# Mutating a minibinder against Pontibacillus ComG

## The starting interface

The target is the competence protein ComG from Pontibacillus, or possibly one domain of it, and the binder is a 76-residue miniprotein. Every structure and effect described here is predicted, with no input from binding measurements.

Target sequence: MFLFFNASLLQLQTGQKLTTNEKEQLHLETLFQMGNATLQQEANALQENDEKTYRFPYGTVTVEYVILASNDIQAQFTMVTSEGSKKIVNRKIYVDP

Starting design: MSKEEILKYILVLEIIAYELKEKAENINPAVRKLLRLILEAVKSIKEDDSEEEIKEIYEELQDILEEIMEALAAEQ

Predicted complex (target, then binder):
């Protein structure tokens, strides 16, 4: 019994190997968070409805945005990983006066 | 709602967005772009997306539609 428990503990210590799908989902989420944070830093300076592309270590984020009458921003983030996984996320970004 | 029911409503939104984008005269450029964002989000839906992923997309589309409706109402 102890030998089987030790083998299980060793497997846990070496870490569980993420599936390819789980790795790609993590990369897509990370790309989104980085792209969202970058756009929020620029939000007060945006003056025209436009498109931006941000390049990160795991892939790219293309952001197409619309400046609303409230001066908030409706943004569509398109994340593409280096492996080719793609996801689109739409978010409203609230801009402080 | 089930995944199938949500996809039915998304299809209706796609049809409406396409018709407005293609046929509305003098449409506000911001509204035209918001309509295009709806169409791009619908095209991103994959067959193997989960019910929760489809529901999130639907909620995002409803938010965009609300912004469109507010912009159109302001033009009246």
């Amino acid at each position: 019994m102890f030998l089987f428990f030790n083998a299980s503990l060793l497997q846990l210590q070496t870490g569980q190997k993420l599936t390819t799908n789980e790795k790609e989902q993590l990369h897509l989420e990370t790309l989104f968070q980085m792209g969202n944070a970058t756009l929020q830093q620029e939000a007060n300076a945006l003056q025209e409805n436009d498109e931006k592309t941000y390049r990160f270590p795991y892939g790219t984020v293309t952001v197409e945005y619309v400046i609303l009458a409230s001066n908030d921003i409706q943004a569509q983030f398109t994340m593409v990983t280096s492996e080719g996984s793609k996801k689109i996320v739409n978010r409203k970004i609230y801009v402080d006066p | 709602m089930s995944k199938e029911e949500i996809l039915k409503y998304i299809l209706v939104l796609e049809i409406i967005a396409y018709e407005l984008k293609e046929k509305a005269e003098n449409i506000n450029p911001a509204v035209r772009k918001l309509l295009r964002l709806i169409l791009e989000a619908v095209k991103s839906i994959k067959e193997d997306d989960s019910e929760e992923e489809i529901k999130e997309i639907y909620e995002e589309l409803q938010d965009i539609l609300e912004e469109i409706m507010e912009a159109l109402a302001a033009e009246q």

The binder lays helices 2 and 3 across the target's strands. On helix 2, Lys33 and Arg36 form salt bridges with target Glu64, and Lys33 also hydrogen-bonds to the target backbone at Asp50 and Tyr65. Binder Leu34 rests on target Val66 and Gln74, Leu37 on Glu64 and Gln76, and Ser44 on Ile88.

On helix 3, Glu60 hydrogen-bonds to target Asn90 and pairs with Arg91. Binder Ile64 covers target Gln74 and Asn90, while binder Glu67 meets target Leu68 and Lys92. Each mutant is compared with the parent sequence, meaning the best design up to that point.

## Alanines on helix 2

Ala41Ile ranks far lower than the starting design. The binder's alanine only grazes target Gln76 and Asn90, and with isoleucine no reliable complex is predicted. A bulky, branched hydrocarbon probably fits poorly beside these amides and cannot hydrogen-bond to them.

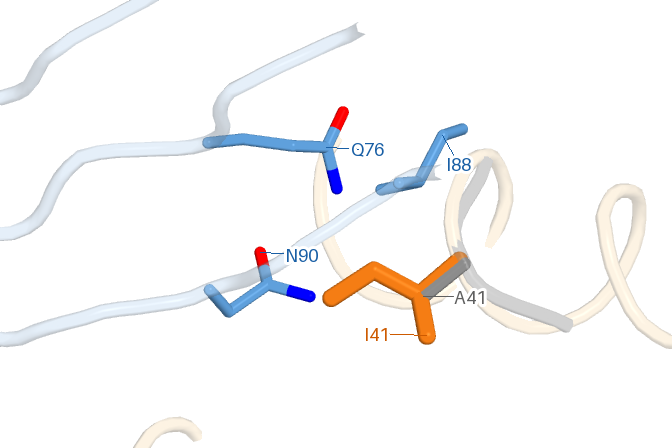
Ala41Ile, overlaid on the parent's pose near target Gln76, Ile88 and Asn90, with the old side chain in gray, the new one in orange and target residues in blue. Here and below, any dashes link polar atoms that lie close in one sampled model; the text goes by what most predictions agree on, which may be fewer bonds.

With Ala41Ser, predicted affinity increases. Serine adds only a hydroxyl, which turns the glancing contact into hydrogen bonds with target Gln76 and Asn90. The site appears to suit a small polar group, and this mutant becomes the parent sequence.

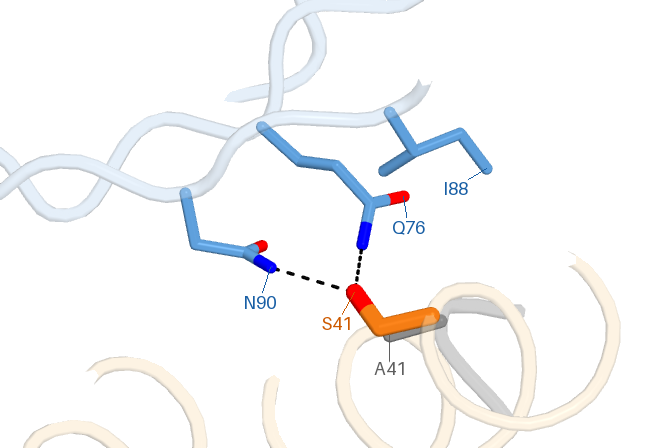
Ala41Ser beside target Gln76, Ile88 and Asn90.

The Ala30Tyr mutant is expected to be a weaker binder. Alanine at this helix 2 position scarcely reaches target Asn49 and Val66, whereas tyrosine lies against Val66 and Leu68. The added contact does not account for the decline, and alanine stays.

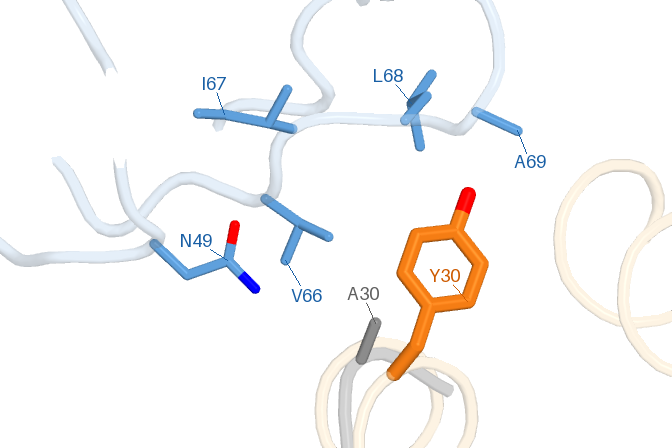
Ala30Tyr near target Asn49, Val66 and Leu68.

## Charged residues and leucines on both helices

Arg36Lys+Glu60Asp ranks lower than the parent sequence. On helix 2, Lys36 preserves the salt bridge to target Glu64 and also leans against it. On helix 3, the shorter Asp60 still pairs with target Arg91 but loses the hydrogen bonds to Asn90. That loss is a plausible cause, although the mutations are not tested separately.

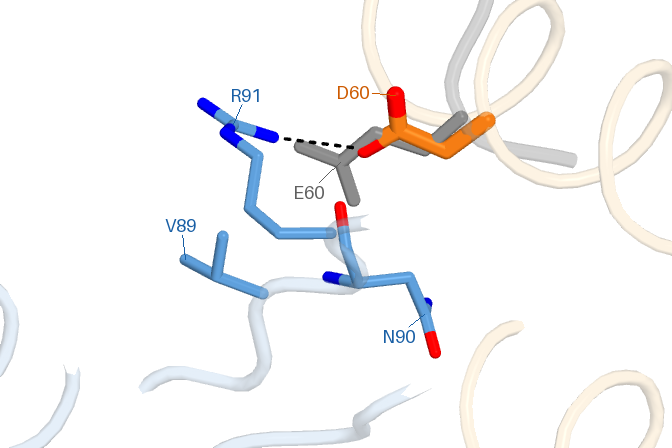
Glu60Asp with target Val89, Asn90 and Arg91.

Predicted affinity decreases sharply with Leu34Ile. The binder's leucine fits against target Val66 and Gln74, but its isomer yields no dependable binding pose. Isoleucine branches right next to the backbone, which may distort the fit or make helix 2 less stable.

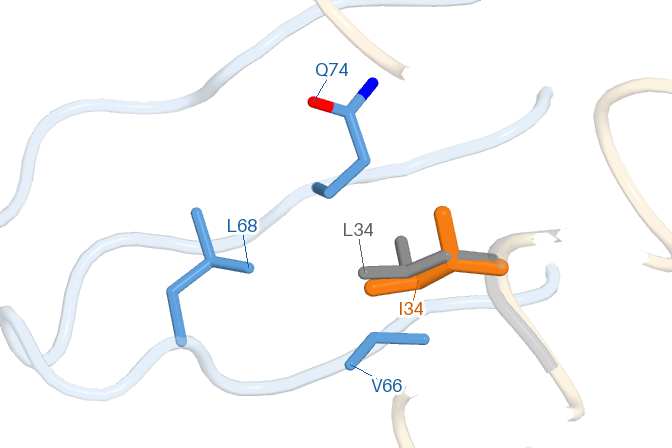
Leu34Ile, overlaid on the parent's pose near target Val66, Leu68 and Gln74.

Leu61Gln, on helix 3, gives a mutant that ranks lower. Neither side chain touches the target consistently, so the interface offers no direct explanation. Replacing a hydrophobic residue with a polar one may loosen the binder's own packing.

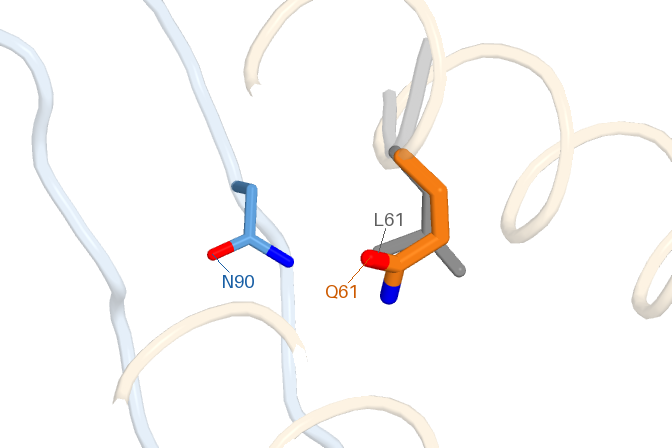
Leu61Gln and target Asn90.

Leu34Val is expected to be a much weaker binder. The leucine's contacts with target Val66 and Gln74 again give way to an uncertain pose. Valine is shorter but branches just as isoleucine does, suggesting that this position needs leucine's shape as well as its hydrophobicity.

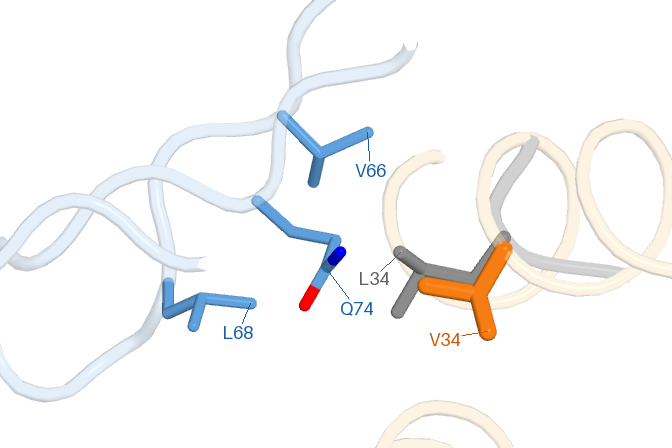
Leu34Val, overlaid on the parent's pose near target Val66, Leu68 and Gln74.

Glu60Gln leaves predicted affinity essentially unchanged, and the parent sequence is retained. Glutamine gives up the salt bridge to target Arg91 but has the length to keep the hydrogen bonds to Asn90, including its backbone. Read alongside the aspartate mutant, this suggests that reaching Asn90 matters more than carrying a charge.

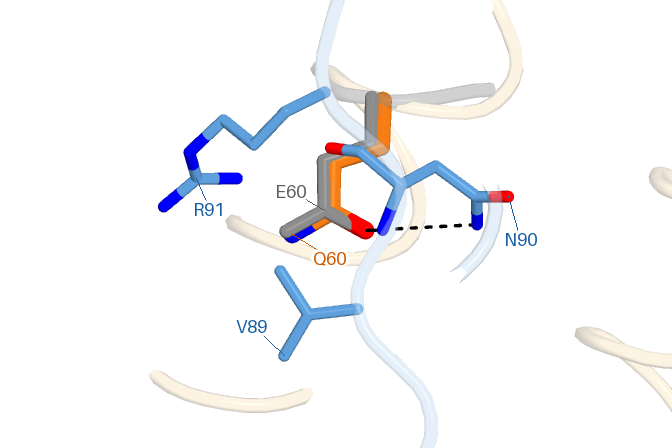
Glu60Gln with target Val89, Asn90 and Arg91.

## The middle of helix 2

The Leu37Ile mutant ranks far lower. Like leucine, isoleucine touches target Gln76 and hydrogen-bonds to it through the binder's backbone, but it no longer rests on Glu64. Its early branch may prevent it from spreading across the strands.

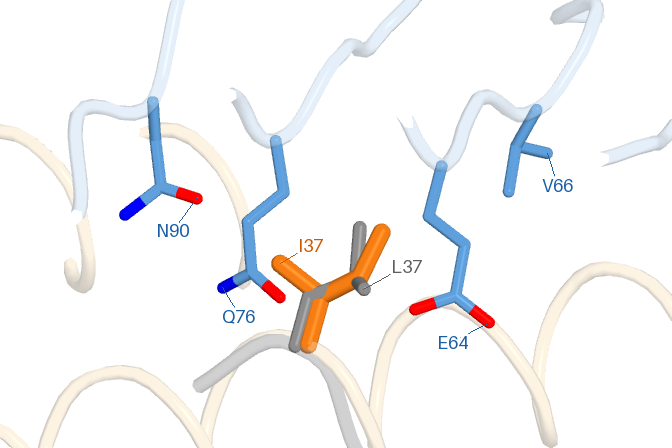
Leu37Ile near target Glu64, Val66, Gln76 and Asn90.

Arg36Pro causes a large decrease in predicted affinity. Arginine pairs with target Glu64, while the proline mutant cannot be placed on the target with confidence. Proline removes the charge and lacks the backbone hydrogen that a helix needs, so it probably disrupts helix 2 as well.

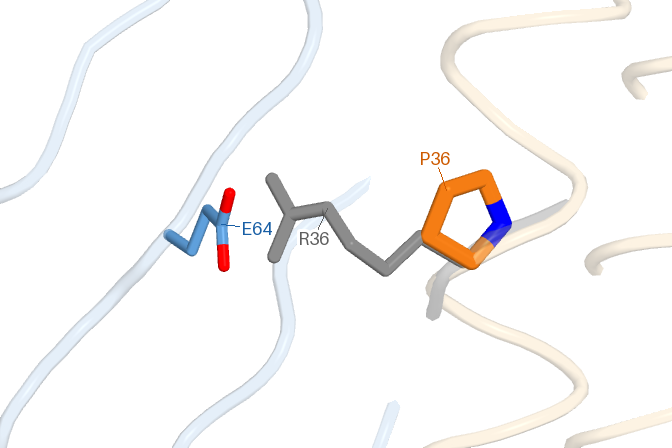
Arg36Pro, overlaid on the parent's pose near target Glu64.

Leu37Phe is expected to be a stronger binder and is carried forward. Phenylalanine keeps leucine's contacts with target Glu64 and Gln76 and extends over Tyr65, Val66, Gln74 and Ala75. A broad, flat ring seems well matched to this surface. Elsewhere, binder Lys46 gains a hydrogen bond to the backbone of target Lys86, and binder Lys33 loses its bond to Tyr65.

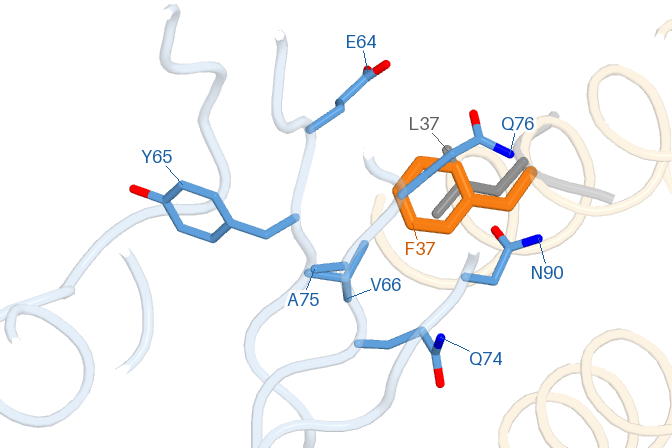
Leu37Phe among target Glu64, Tyr65, Val66, Gln74, Ala75 and Gln76.

With Ser41Glu, the design ranks lower. Glutamate retains a hydrogen bond to target Asn90 and touches Ile88, but loses serine's bond to Gln76. Binder Glu60 also loses a hydrogen bond to Asn90, Phe37 slips off target Ala75, and binder Glu40 comes close to the like-charged target Glu64. As with isoleucine, the site seems to accommodate a larger residue poorly.

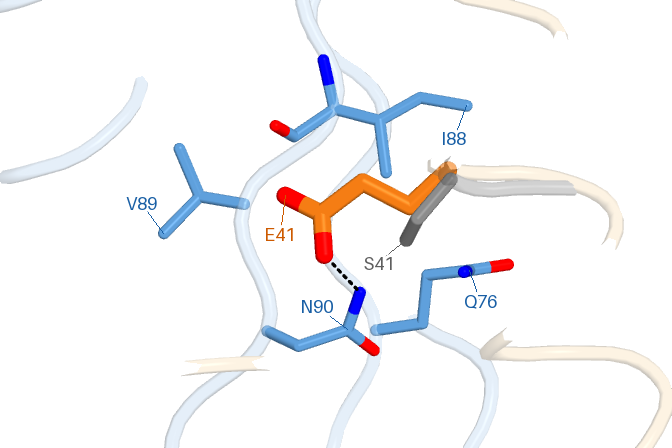
Ser41Glu beside target Gln76, Ile88 and Asn90.

Glu40Lys ranks about level with the parent sequence and is not adopted. The binder's glutamate merely brushes target Gln76 and Ile88, while lysine forms a salt bridge with Glu64. Because binder Arg36 already pairs with that residue, another positive partner may add little.

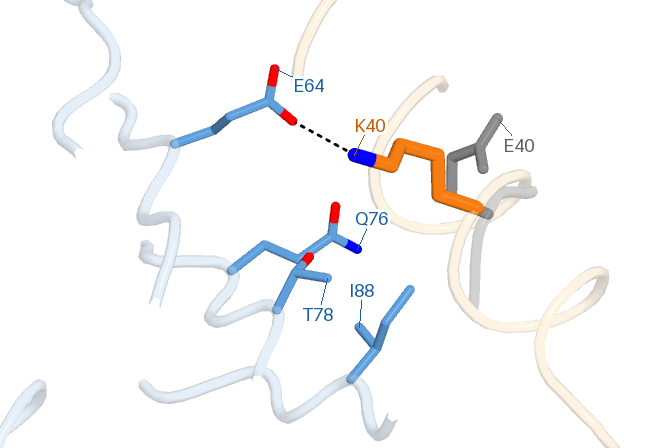
Glu40Lys near target Glu64, Gln76 and Ile88.

## Helix 3 and the neighboring face of helix 2

For Glu60Met+Glu67Pro, predicted affinity decreases steeply. Binder Met60 lies against target Val89 and Asn90, without the former hydrogen bonds or the Arg91 salt bridge. Pro67 still touches target Leu68 but cannot pair with Lys92, and binder Lys46 loses its bond to Lys86. Lost polar contacts and a proline within helix 3 could both contribute, and their effects cannot be separated.

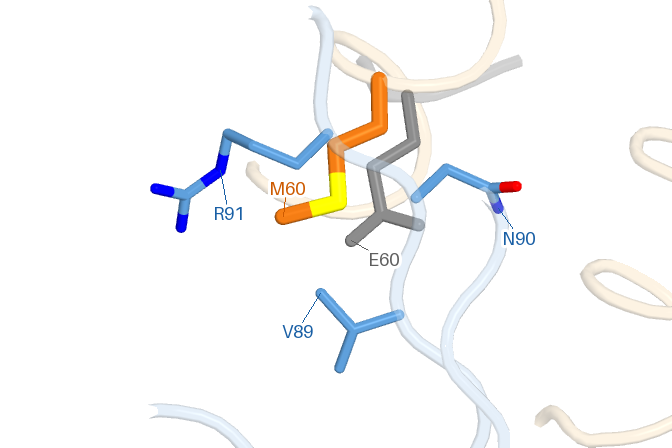
Glu60Met with target Val89, Asn90 and Arg91.

Ala30Lys+Ala71Ile ranks higher and becomes the parent sequence. Where alanine made little contact, binder Lys30 forms a salt bridge with target Glu48, rests on Val66 and hydrogen-bonds to the backbone of Ile67. The earlier tyrosine made neither polar interaction. Position 71, on helix 3, has no stable target contact before or after. Binder Lys33 regains its bond to target Tyr65, while Phe37 loses touch with Ala75. The contacts point to lysine, but neither mutation is tested alone.

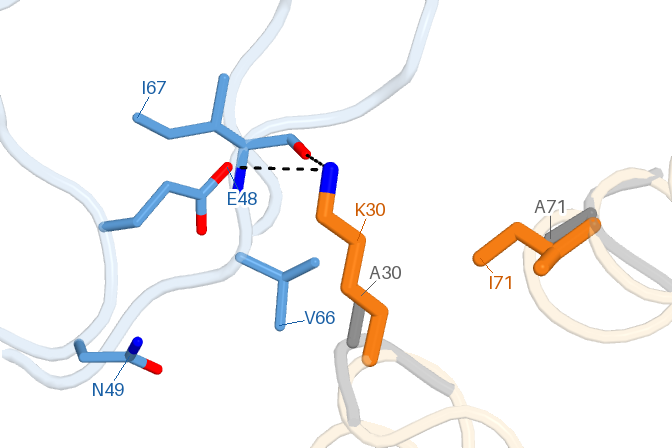
Ala30Lys+Ala71Ile, with target Glu48, Asn49, Val66 and Ile67.

Phe37Lys+Glu60Leu is expected to be a far weaker binder, and no trustworthy pose emerges. The mutant removes both the ring that covers the strands around target Val66 and the carboxylate that engages Asn90 and Arg91. Either loss could be responsible.

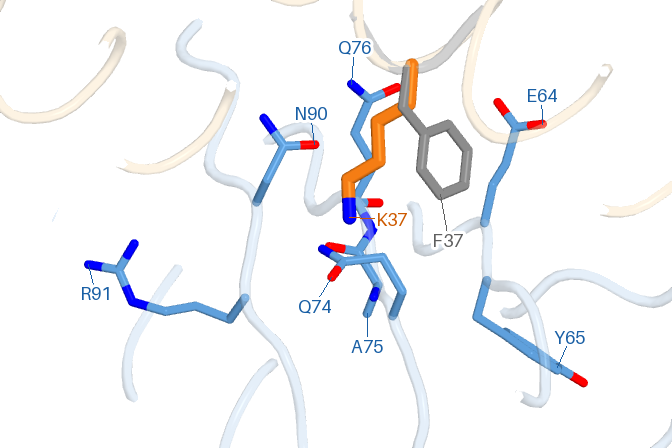
Phe37Lys, overlaid on the parent's pose near target Glu64, Tyr65, Gln74 and Gln76.

Glu40Gln makes no appreciable difference to predicted affinity, so glutamate stays. Glutamine skims target Gln76 and Ile88 much as glutamate does, and lightly touches Glu64. With negative, positive and neutral residues ranking alike, binder position 40 appears peripheral.

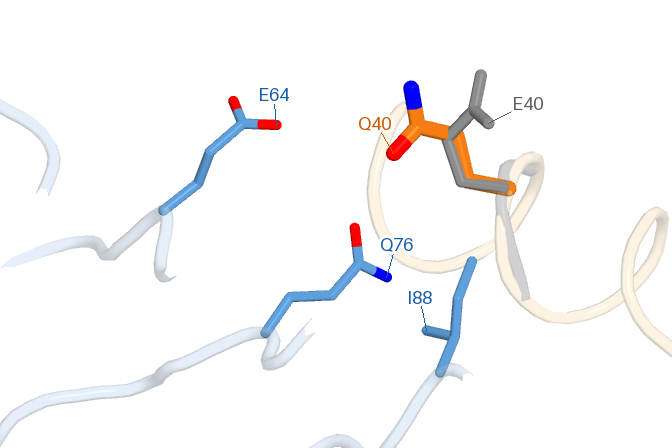
Glu40Gln near target Glu64, Gln76 and Ile88.

## The interface as a whole

The best design carries Ala30Lys+Leu37Phe+Ala41Ser+Ala71Ile. It ranks far higher than the starting design, and its interface is predicted with confidence.

Final design: MSKEEILKYILVLEIIAYELKEKAENINPKVRKLLRFILESVKSIKEDDSEEEIKEIYEELQDILEEIMEILAAEQ

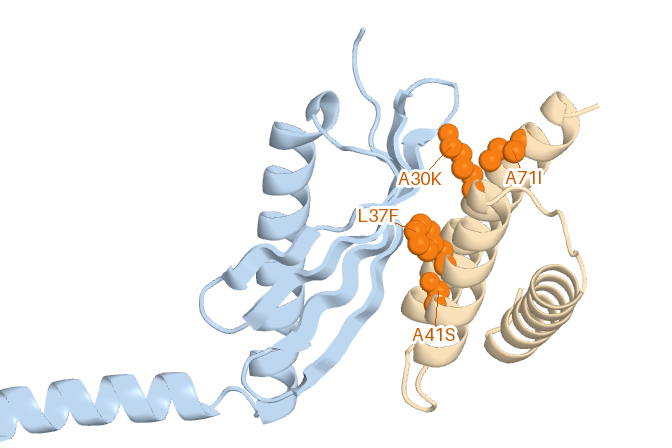
The final complex, with the target in pale blue, the binder in pale orange and the side chains that differ from the start as orange spheres.

Against this target, the predictions favor well-shaped hydrophobic side chains over the strands around Val66, Gln74 and Gln76: leucine at binder position 34 and an aromatic ring at 37. Beside them, position 41 calls for a small hydroxyl-bearing residue that bonds to target Gln76 and Asn90. Position 60 appears to need a polar side chain long enough to hydrogen-bond to Asn90, with glutamate and glutamine serving about equally.

The favored design also meets target Glu48 and Glu64 with positive charges at binder positions 30 and 36, although Lys30 is only assessed together with Ile71. Binder Lys33, Ser44, Lys46, Ile64 and Glu67 complete the interface, but their individual contributions are untested.

The predictions argue against isoleucine or valine at binder position 34, isoleucine at 37, larger residues at 41, tyrosine at 30 and proline within the contacting helices. They also favor keeping Leu61, despite its lack of steady target contact, and show no clear gain from changing the charge at position 40.